The target was Immunity protein 50.

Target sequence: MRITLTALHSDPSSALWVDFRCAFGEGRGQWLGAPPQVAQEHEVELSLEDEFRWQHNLWASAGPEPQMTRDKDGLHITGQLLQVDEDGGAALAIGASIILLSVQGCTRPLPGFISLLARQVSLQPLAL

Starting binder: LSRKLRRAVRVRARLFSTQEFGPGYSQARLRSFMRALEEVAEREGRLTHVQAREAFEEWLARQ

The structures and changes in binding described here were all predicted by computation, and none was measured.

The first round tried H49Y, which greatly worsened predicted binding relative to the parent, the best design so far and at this point the starting one. In helix 3 of the binder, His49 had made a backbone hydrogen bond to the target's Glu45 and rested against its Ile98. With tyrosine there, the binder could not be placed reliably on the target. The larger ring may have fitted poorly among its neighbours, and it was not kept.

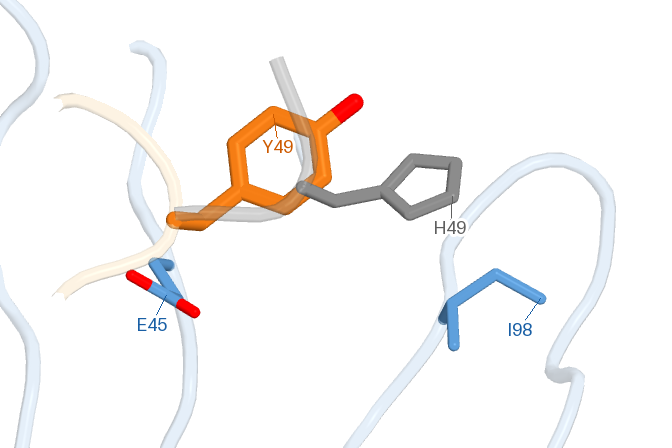
H49Y beside target Glu45 and Ile98, with the old side chain in gray, the new one in orange and target residues in blue. Each close-up shows one of several predicted models, with close polar atoms joined by dashes; some don't hold up in repeat predictions, and the text doesn't count them.

In the modelled complex, the variant with R12Y, R46Y and H49Y bound about as favorably as the parent, which stayed in place. In helix 1, Tyr12 traded arginine's salt bridge with target Glu45 for a hydrogen bond and still lay against target Leu100. The binder's loop residue 46 lost target Gln124, and its Leu15 lost target Ile98. Tyr49 kept both of histidine's contacts, so the effect of that tyrosine seemed to depend on the rest of the sequence.

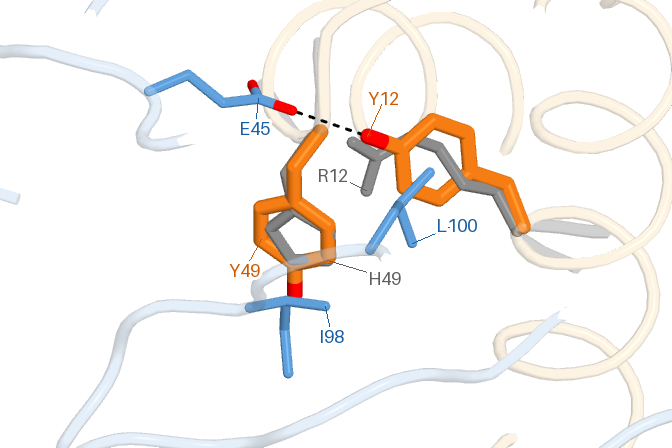
R12Y and H49Y with target Glu45, Ile98 and Leu100.

K4E appeared highly detrimental to predicted binding and was dropped. Lys4, near the start of the binder's helix 1, had formed a salt bridge with the target's Glu49. Reversing the charge would bring two carboxylates together, and their repulsion probably explained why no convincing complex emerged.

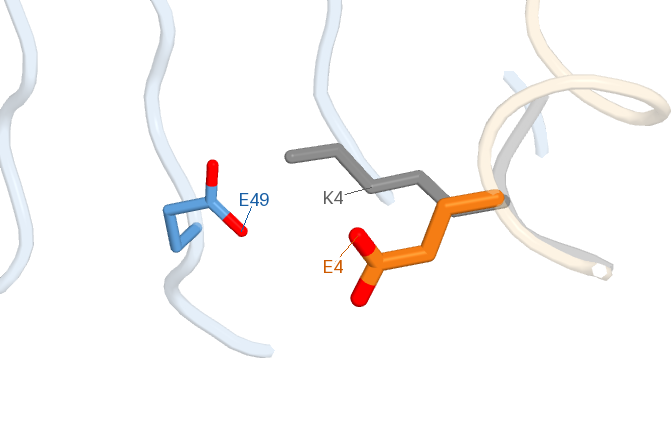
K4E with target Glu49.

The binder with R10K, E44Q and E54R was expected to bind far less avidly than the parent, and its position on the target became uncertain. Of the original residues only Arg10 had a steady partner, through a salt bridge to target Asp87; Glu44 in helix 2 and Glu54 in helix 3 had none. Lysine keeps the charge but lacks arginine's reach and forked tip. That may have mattered, though the other replacements could also have disturbed the binder's own helices.

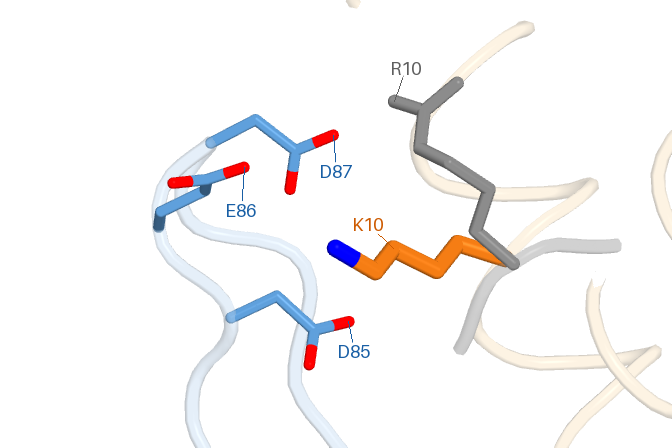
R10K with target Asp85, Glu86 and Asp87.

Together, L15I, R35K and T48S sharply weakened computed binding, leaving no trustworthy arrangement of the two chains. The binder's Leu15 had leaned on target Gln83 and Ile98, and its loop residue Thr48 on target Glu45 and Leu126, while Arg35 in helix 2 made no lasting contact. Isoleucine branches closer to the backbone and serine lacks a methyl group, so either could have loosened the packing.

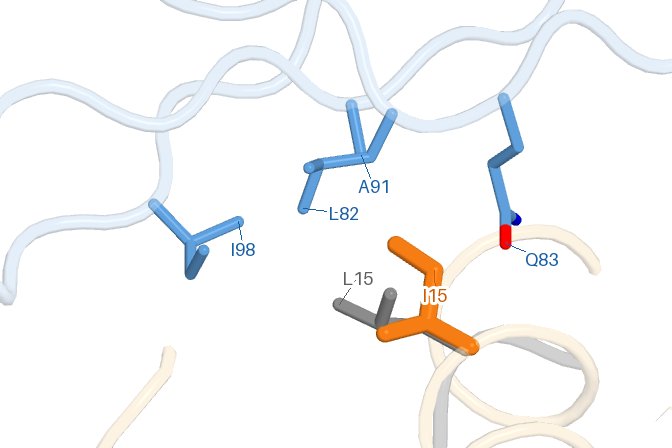
L15I superimposed on the parent's pose, with target Leu82, Gln83, Ala91 and Ile98.

With R10K, R12Q and L15F installed, the design was predicted to be a much inferior binder, with no clear way of docking. All three lay in helix 1. Glutamine removed the charge that had paired with target Glu45, lysine shortened the partner of target Asp87, and phenylalanine put a rigid ring where leucine had met target Gln83 and Ile98. The round could not separate their effects.

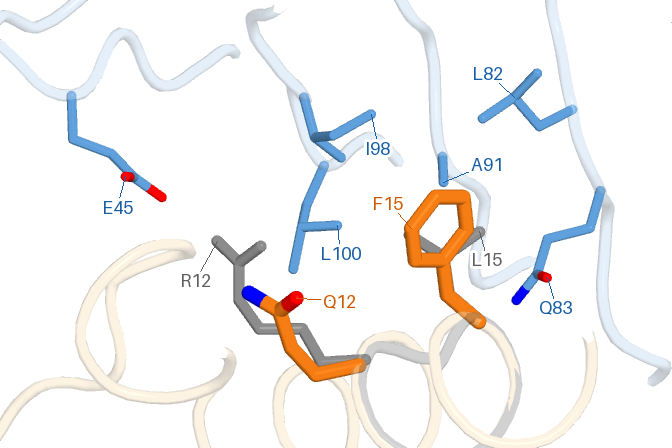
L15F and R12Q superimposed on the parent's pose, with target Glu45, Leu82, Gln83, Ala91, Ile98 and Leu100.

Next came V11W, which made predicted binding much worse. The binder's Val11 had sat against target Gly89 and shared a backbone hydrogen bond with target Gln83. A glycine lets a helix approach closely, so there was probably too little room for an indole, although the resulting model was too uncertain to confirm a clash.

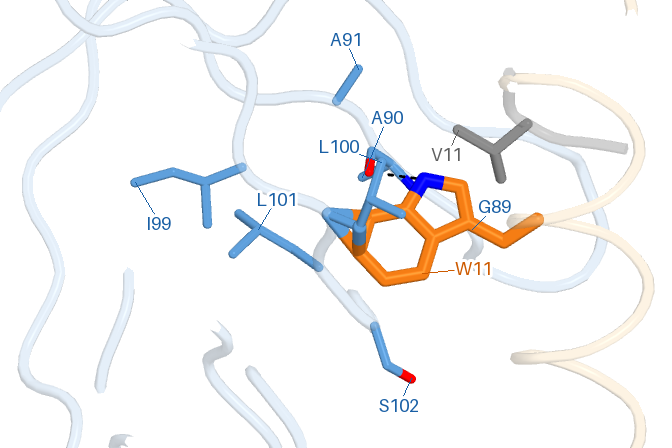
V11W with target Gly89, Ala90, Ala91 and Ile99 through Ser102.

When modelled with the target, the K4Y, R7H and R12Y variant bound far less favorably than the parent and found no dependable position. The binder's Arg7 had made both a salt bridge and a backbone hydrogen bond with target Asp87, touched target Gly89 and hydrogen-bonded to target Ser102. Histidine is shorter and mostly neutral, and the tyrosines removed the charges facing target Glu49 and Glu45. Helix 1 plausibly lost too much positive charge at once for this acidic surface.

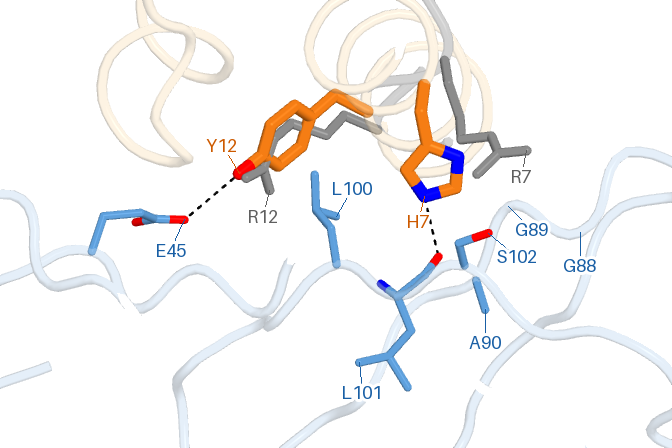
R7H and R12Y with target Glu45, Gly89, Leu100, Ser102 and their neighbours.

The combination of R12Y, T18R and H49Y appeared highly beneficial to predicted binding, and this design became the parent. In helix 1, Thr18 had lacked a steady partner, whereas the longer Arg18 reached target Gln83 with a hydrogen bond. Tyr12 lay on target Leu100 without the former salt bridge to Glu45, and Tyr49 preserved the contacts with target Glu45 and Ile98. The binder's Arg7 lost its salt bridge to target Asp87. The same two tyrosines had brought no net gain alongside R46Y, which suggested that adding Arg18, retaining Arg46, or both made the difference.

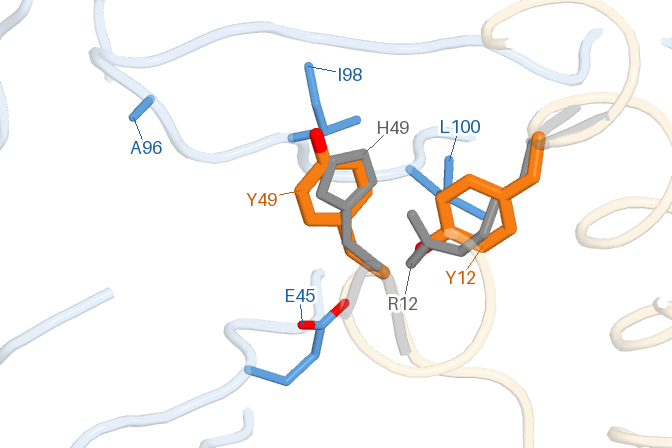
R12Y and H49Y with target Glu45, Ala96, Ile98 and Leu100.

A binder carrying R7F, L15M and R46Q was expected to hold the target much less avidly than this new parent. Phe7 packed against target Gly89, Leu101 and Ser102 but could not supply arginine's hydrogen bonds. Met15 kept target Gln83 while losing Leu82 and Ile98, and Gln46 only grazed target Gln124. Elsewhere, the binder's Val11 lost its backbone hydrogen bond, and its Arg14 gained a salt bridge to target Asp87, apparently too little compensation.

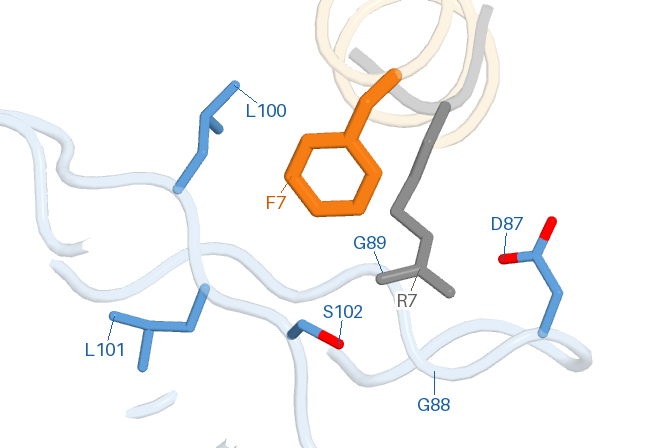
R7F with target Asp87 through Gly89 and Leu100 through Ser102.

K4P, R7Y and R46N severely weakened modelled binding, and no credible complex was obtained. The binder gave up the lysine paired with target Glu49, the arginine bonded to target Asp87 and Ser102, and the arginine resting on target Gln124. Proline might also have distorted the start of helix 1, so several causes were possible.

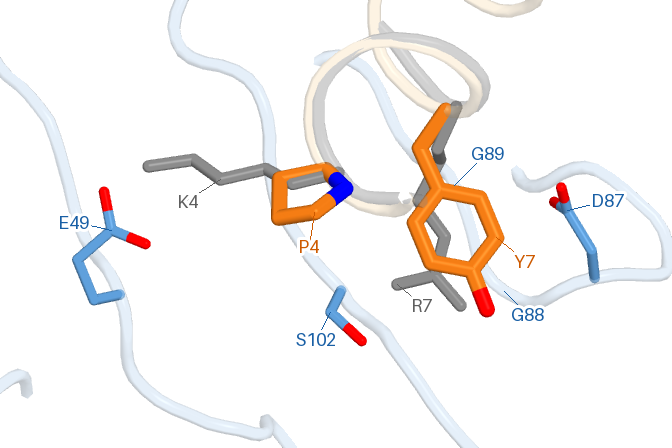
R7Y and K4P superimposed on the parent's pose, with target Glu49, Asp87, Gly88, Gly89 and Ser102.

With T48V in place, the binder was predicted to be far inferior and could not be docked with confidence. Its Thr48, in the loop just before helix 3, had rested against target Glu45. Valine has nearly the same shape, so that contact alone did not explain the loss. The missing hydroxyl may have capped helix 3 or suited the polar surroundings.

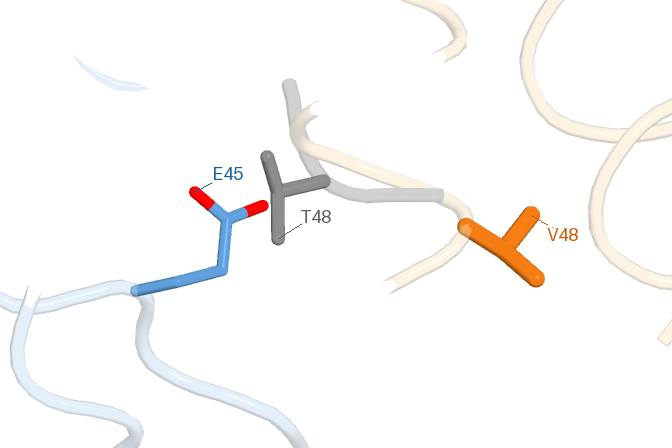
T48V superimposed on the parent's pose, with target Glu45.

Then came A8F, which greatly worsened computed binding. Ala8 in helix 1 had only brushed target Leu100, whereas phenylalanine packed against both Leu100 and Leu101. The binder's Arg7 also gained packing with target Asp87 and Gly88, and its Val11 with target Ala90, while its Leu15 lost target Gln83. These mostly added contacts did not account for the outcome; perhaps the ring forced the helix into a strained fit.

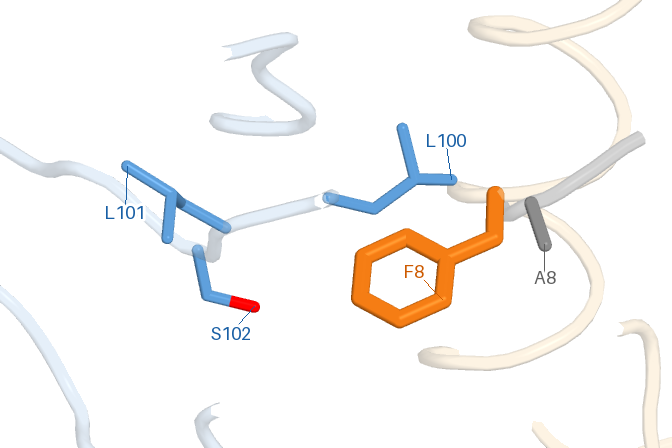
A8F with target Leu100, Leu101 and Ser102.

In the predicted complex, the R14Q variant bound less favorably than the parent and was set aside. Arg14 in helix 1 had lain along target Asp85 and formed a salt bridge with it. The shorter, neutral glutamine made only glancing contact with target Gln83 and Asp85. As this replacement came alone, the lost charge pair and its packing were the likely cause.

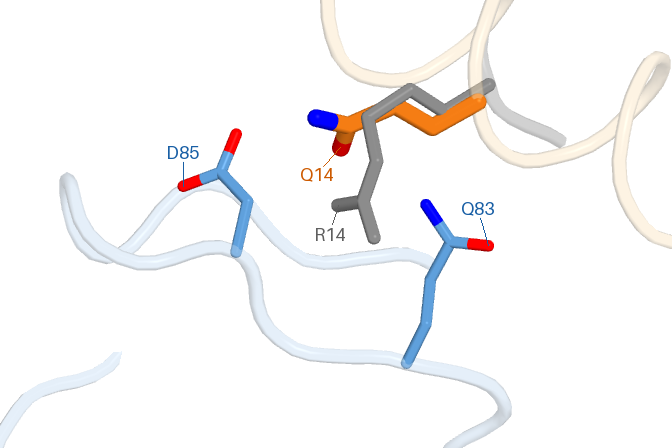
R14Q with target Gln83 and Asp85.

Y49E appeared beneficial to modelled binding and was carried forward into the parent. The binder's new Glu49 kept the backbone hydrogen bond to target Glu45 and the packing against target Ile98, and added contact with target Ser97 and a hydrogen bond to the backbone of Ile98. Its Val11 also picked up target Ala91. A flexible polar side chain could probably engage the backbone of this target strand more readily than a ring could.

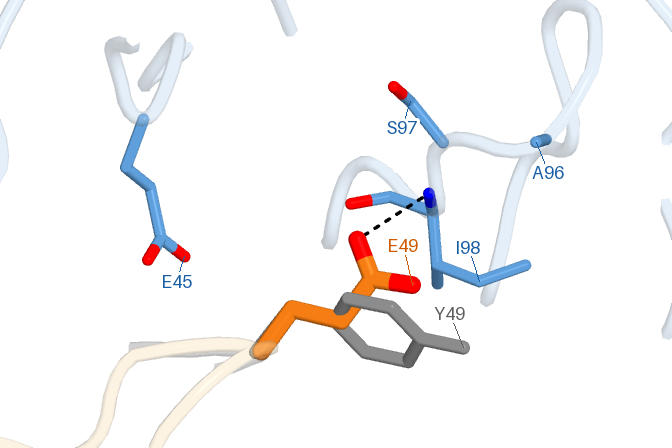
Y49E with target Glu45, Ala96, Ser97 and Ile98.

The binder with V11R, R14K and L15D was expected to bind far less avidly than the parent, and it had no well-defined placement. Its Val11 had contacted target Gly89, Ala91 and Leu100, and its Leu15 target Leu82 and Ile98. Burying charges on that nonpolar surface was presumably costly. Lysine might also have reached target Asp85 less well than arginine, but it was not tested alone.

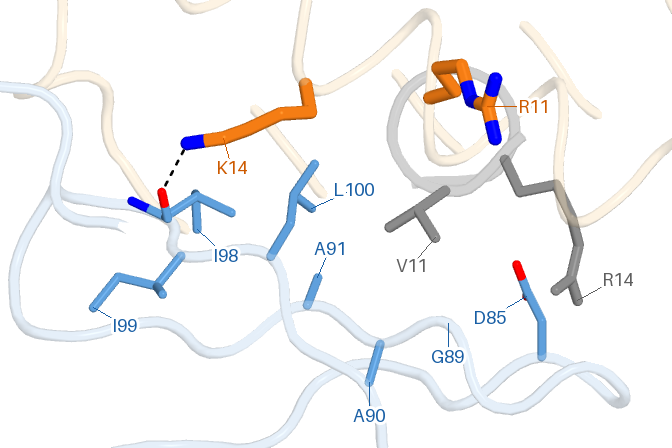
V11R and R14K with target Asp85, Gly89 through Ala91 and Ile98 through Leu100.

Y12F, T48S and E49Q left predicted binding essentially unchanged, so the parent was retained. Phe12 stayed on target Leu100 but lost the hydrogen bond that Tyr12 made to target Glu45 in this parent, and Ser48 scarcely reached that glutamate. Gln49 kept its predecessor's contacts and added a hydrogen bond to the backbone of target Ala96. Either each change mattered little, or gains and losses cancelled.

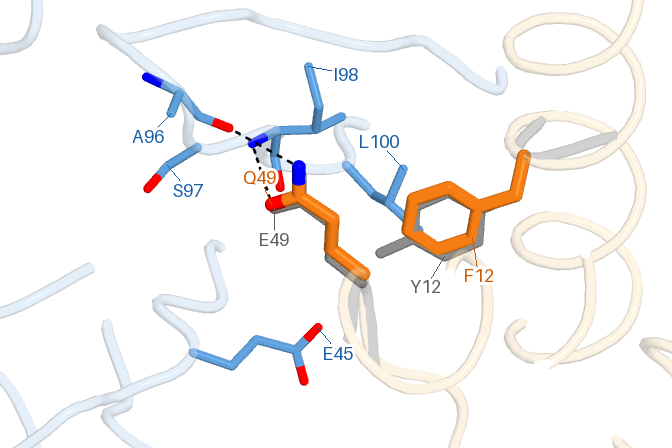
E49Q and Y12F with target Glu45, Ala96, Ser97, Ile98 and Leu100.

The best design overall differed from the start by R12Y, T18R and H49E, and was predicted to bind far better.

Final binder: LSRKLRRAVRVYARLFSRQEFGPGYSQARLRSFMRALEEVAEREGRLTEVQAREAFEEWLARQ

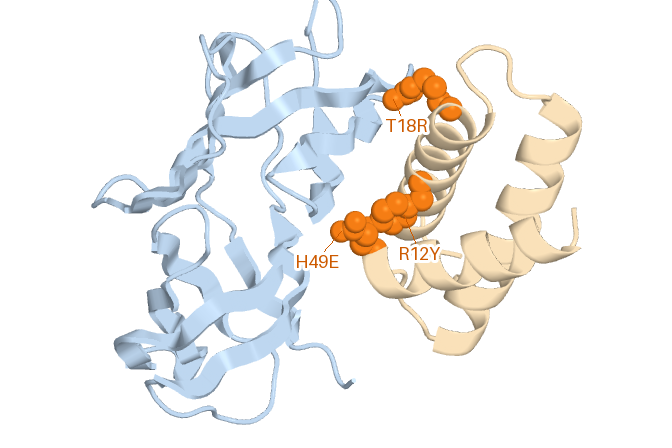
The whole final complex, with the target in pale blue, the binder in pale orange and the side chains that differ from the start as orange spheres.

Against this target, the predictions favored a first helix with positive side chains facing the acidic residues: binder Lys4 for target Glu49, Arg10 for target Asp87 and Arg14 for target Asp85, with Arg7 hydrogen-bonding to target Ser102 and the Asp87 backbone. Single replacements supported Lys4 and Arg14, whereas positions 7 and 10 were changed only in combinations. The nonpolar part of that helix did best with a small Ala8, a compact Val11 over target Gly89 and Ala91, and Leu15 against target Leu82 and Ile98. An aromatic ring at binder position 12 was accommodated on target Leu100. Arg18 arrived with the large gain, but its hydrogen bond was not among the final contacts, so its role remained uncertain.

At the start of helix 3, the predictions favored a flexible polar residue at binder position 49, glutamate or perhaps glutamine, able to bond to the backbone of target Ile98. In the preceding loop they favored a small hydroxyl-bearing residue at position 48 beside target Glu45, and the best design kept Arg46, hydrogen-bonded to target Gln124. They disfavored a reversed charge at binder position 4, a neutral glutamine at 14, bulky rings at 8 or 11, valine at 48 and, on combined evidence only, charges at 11 and 15.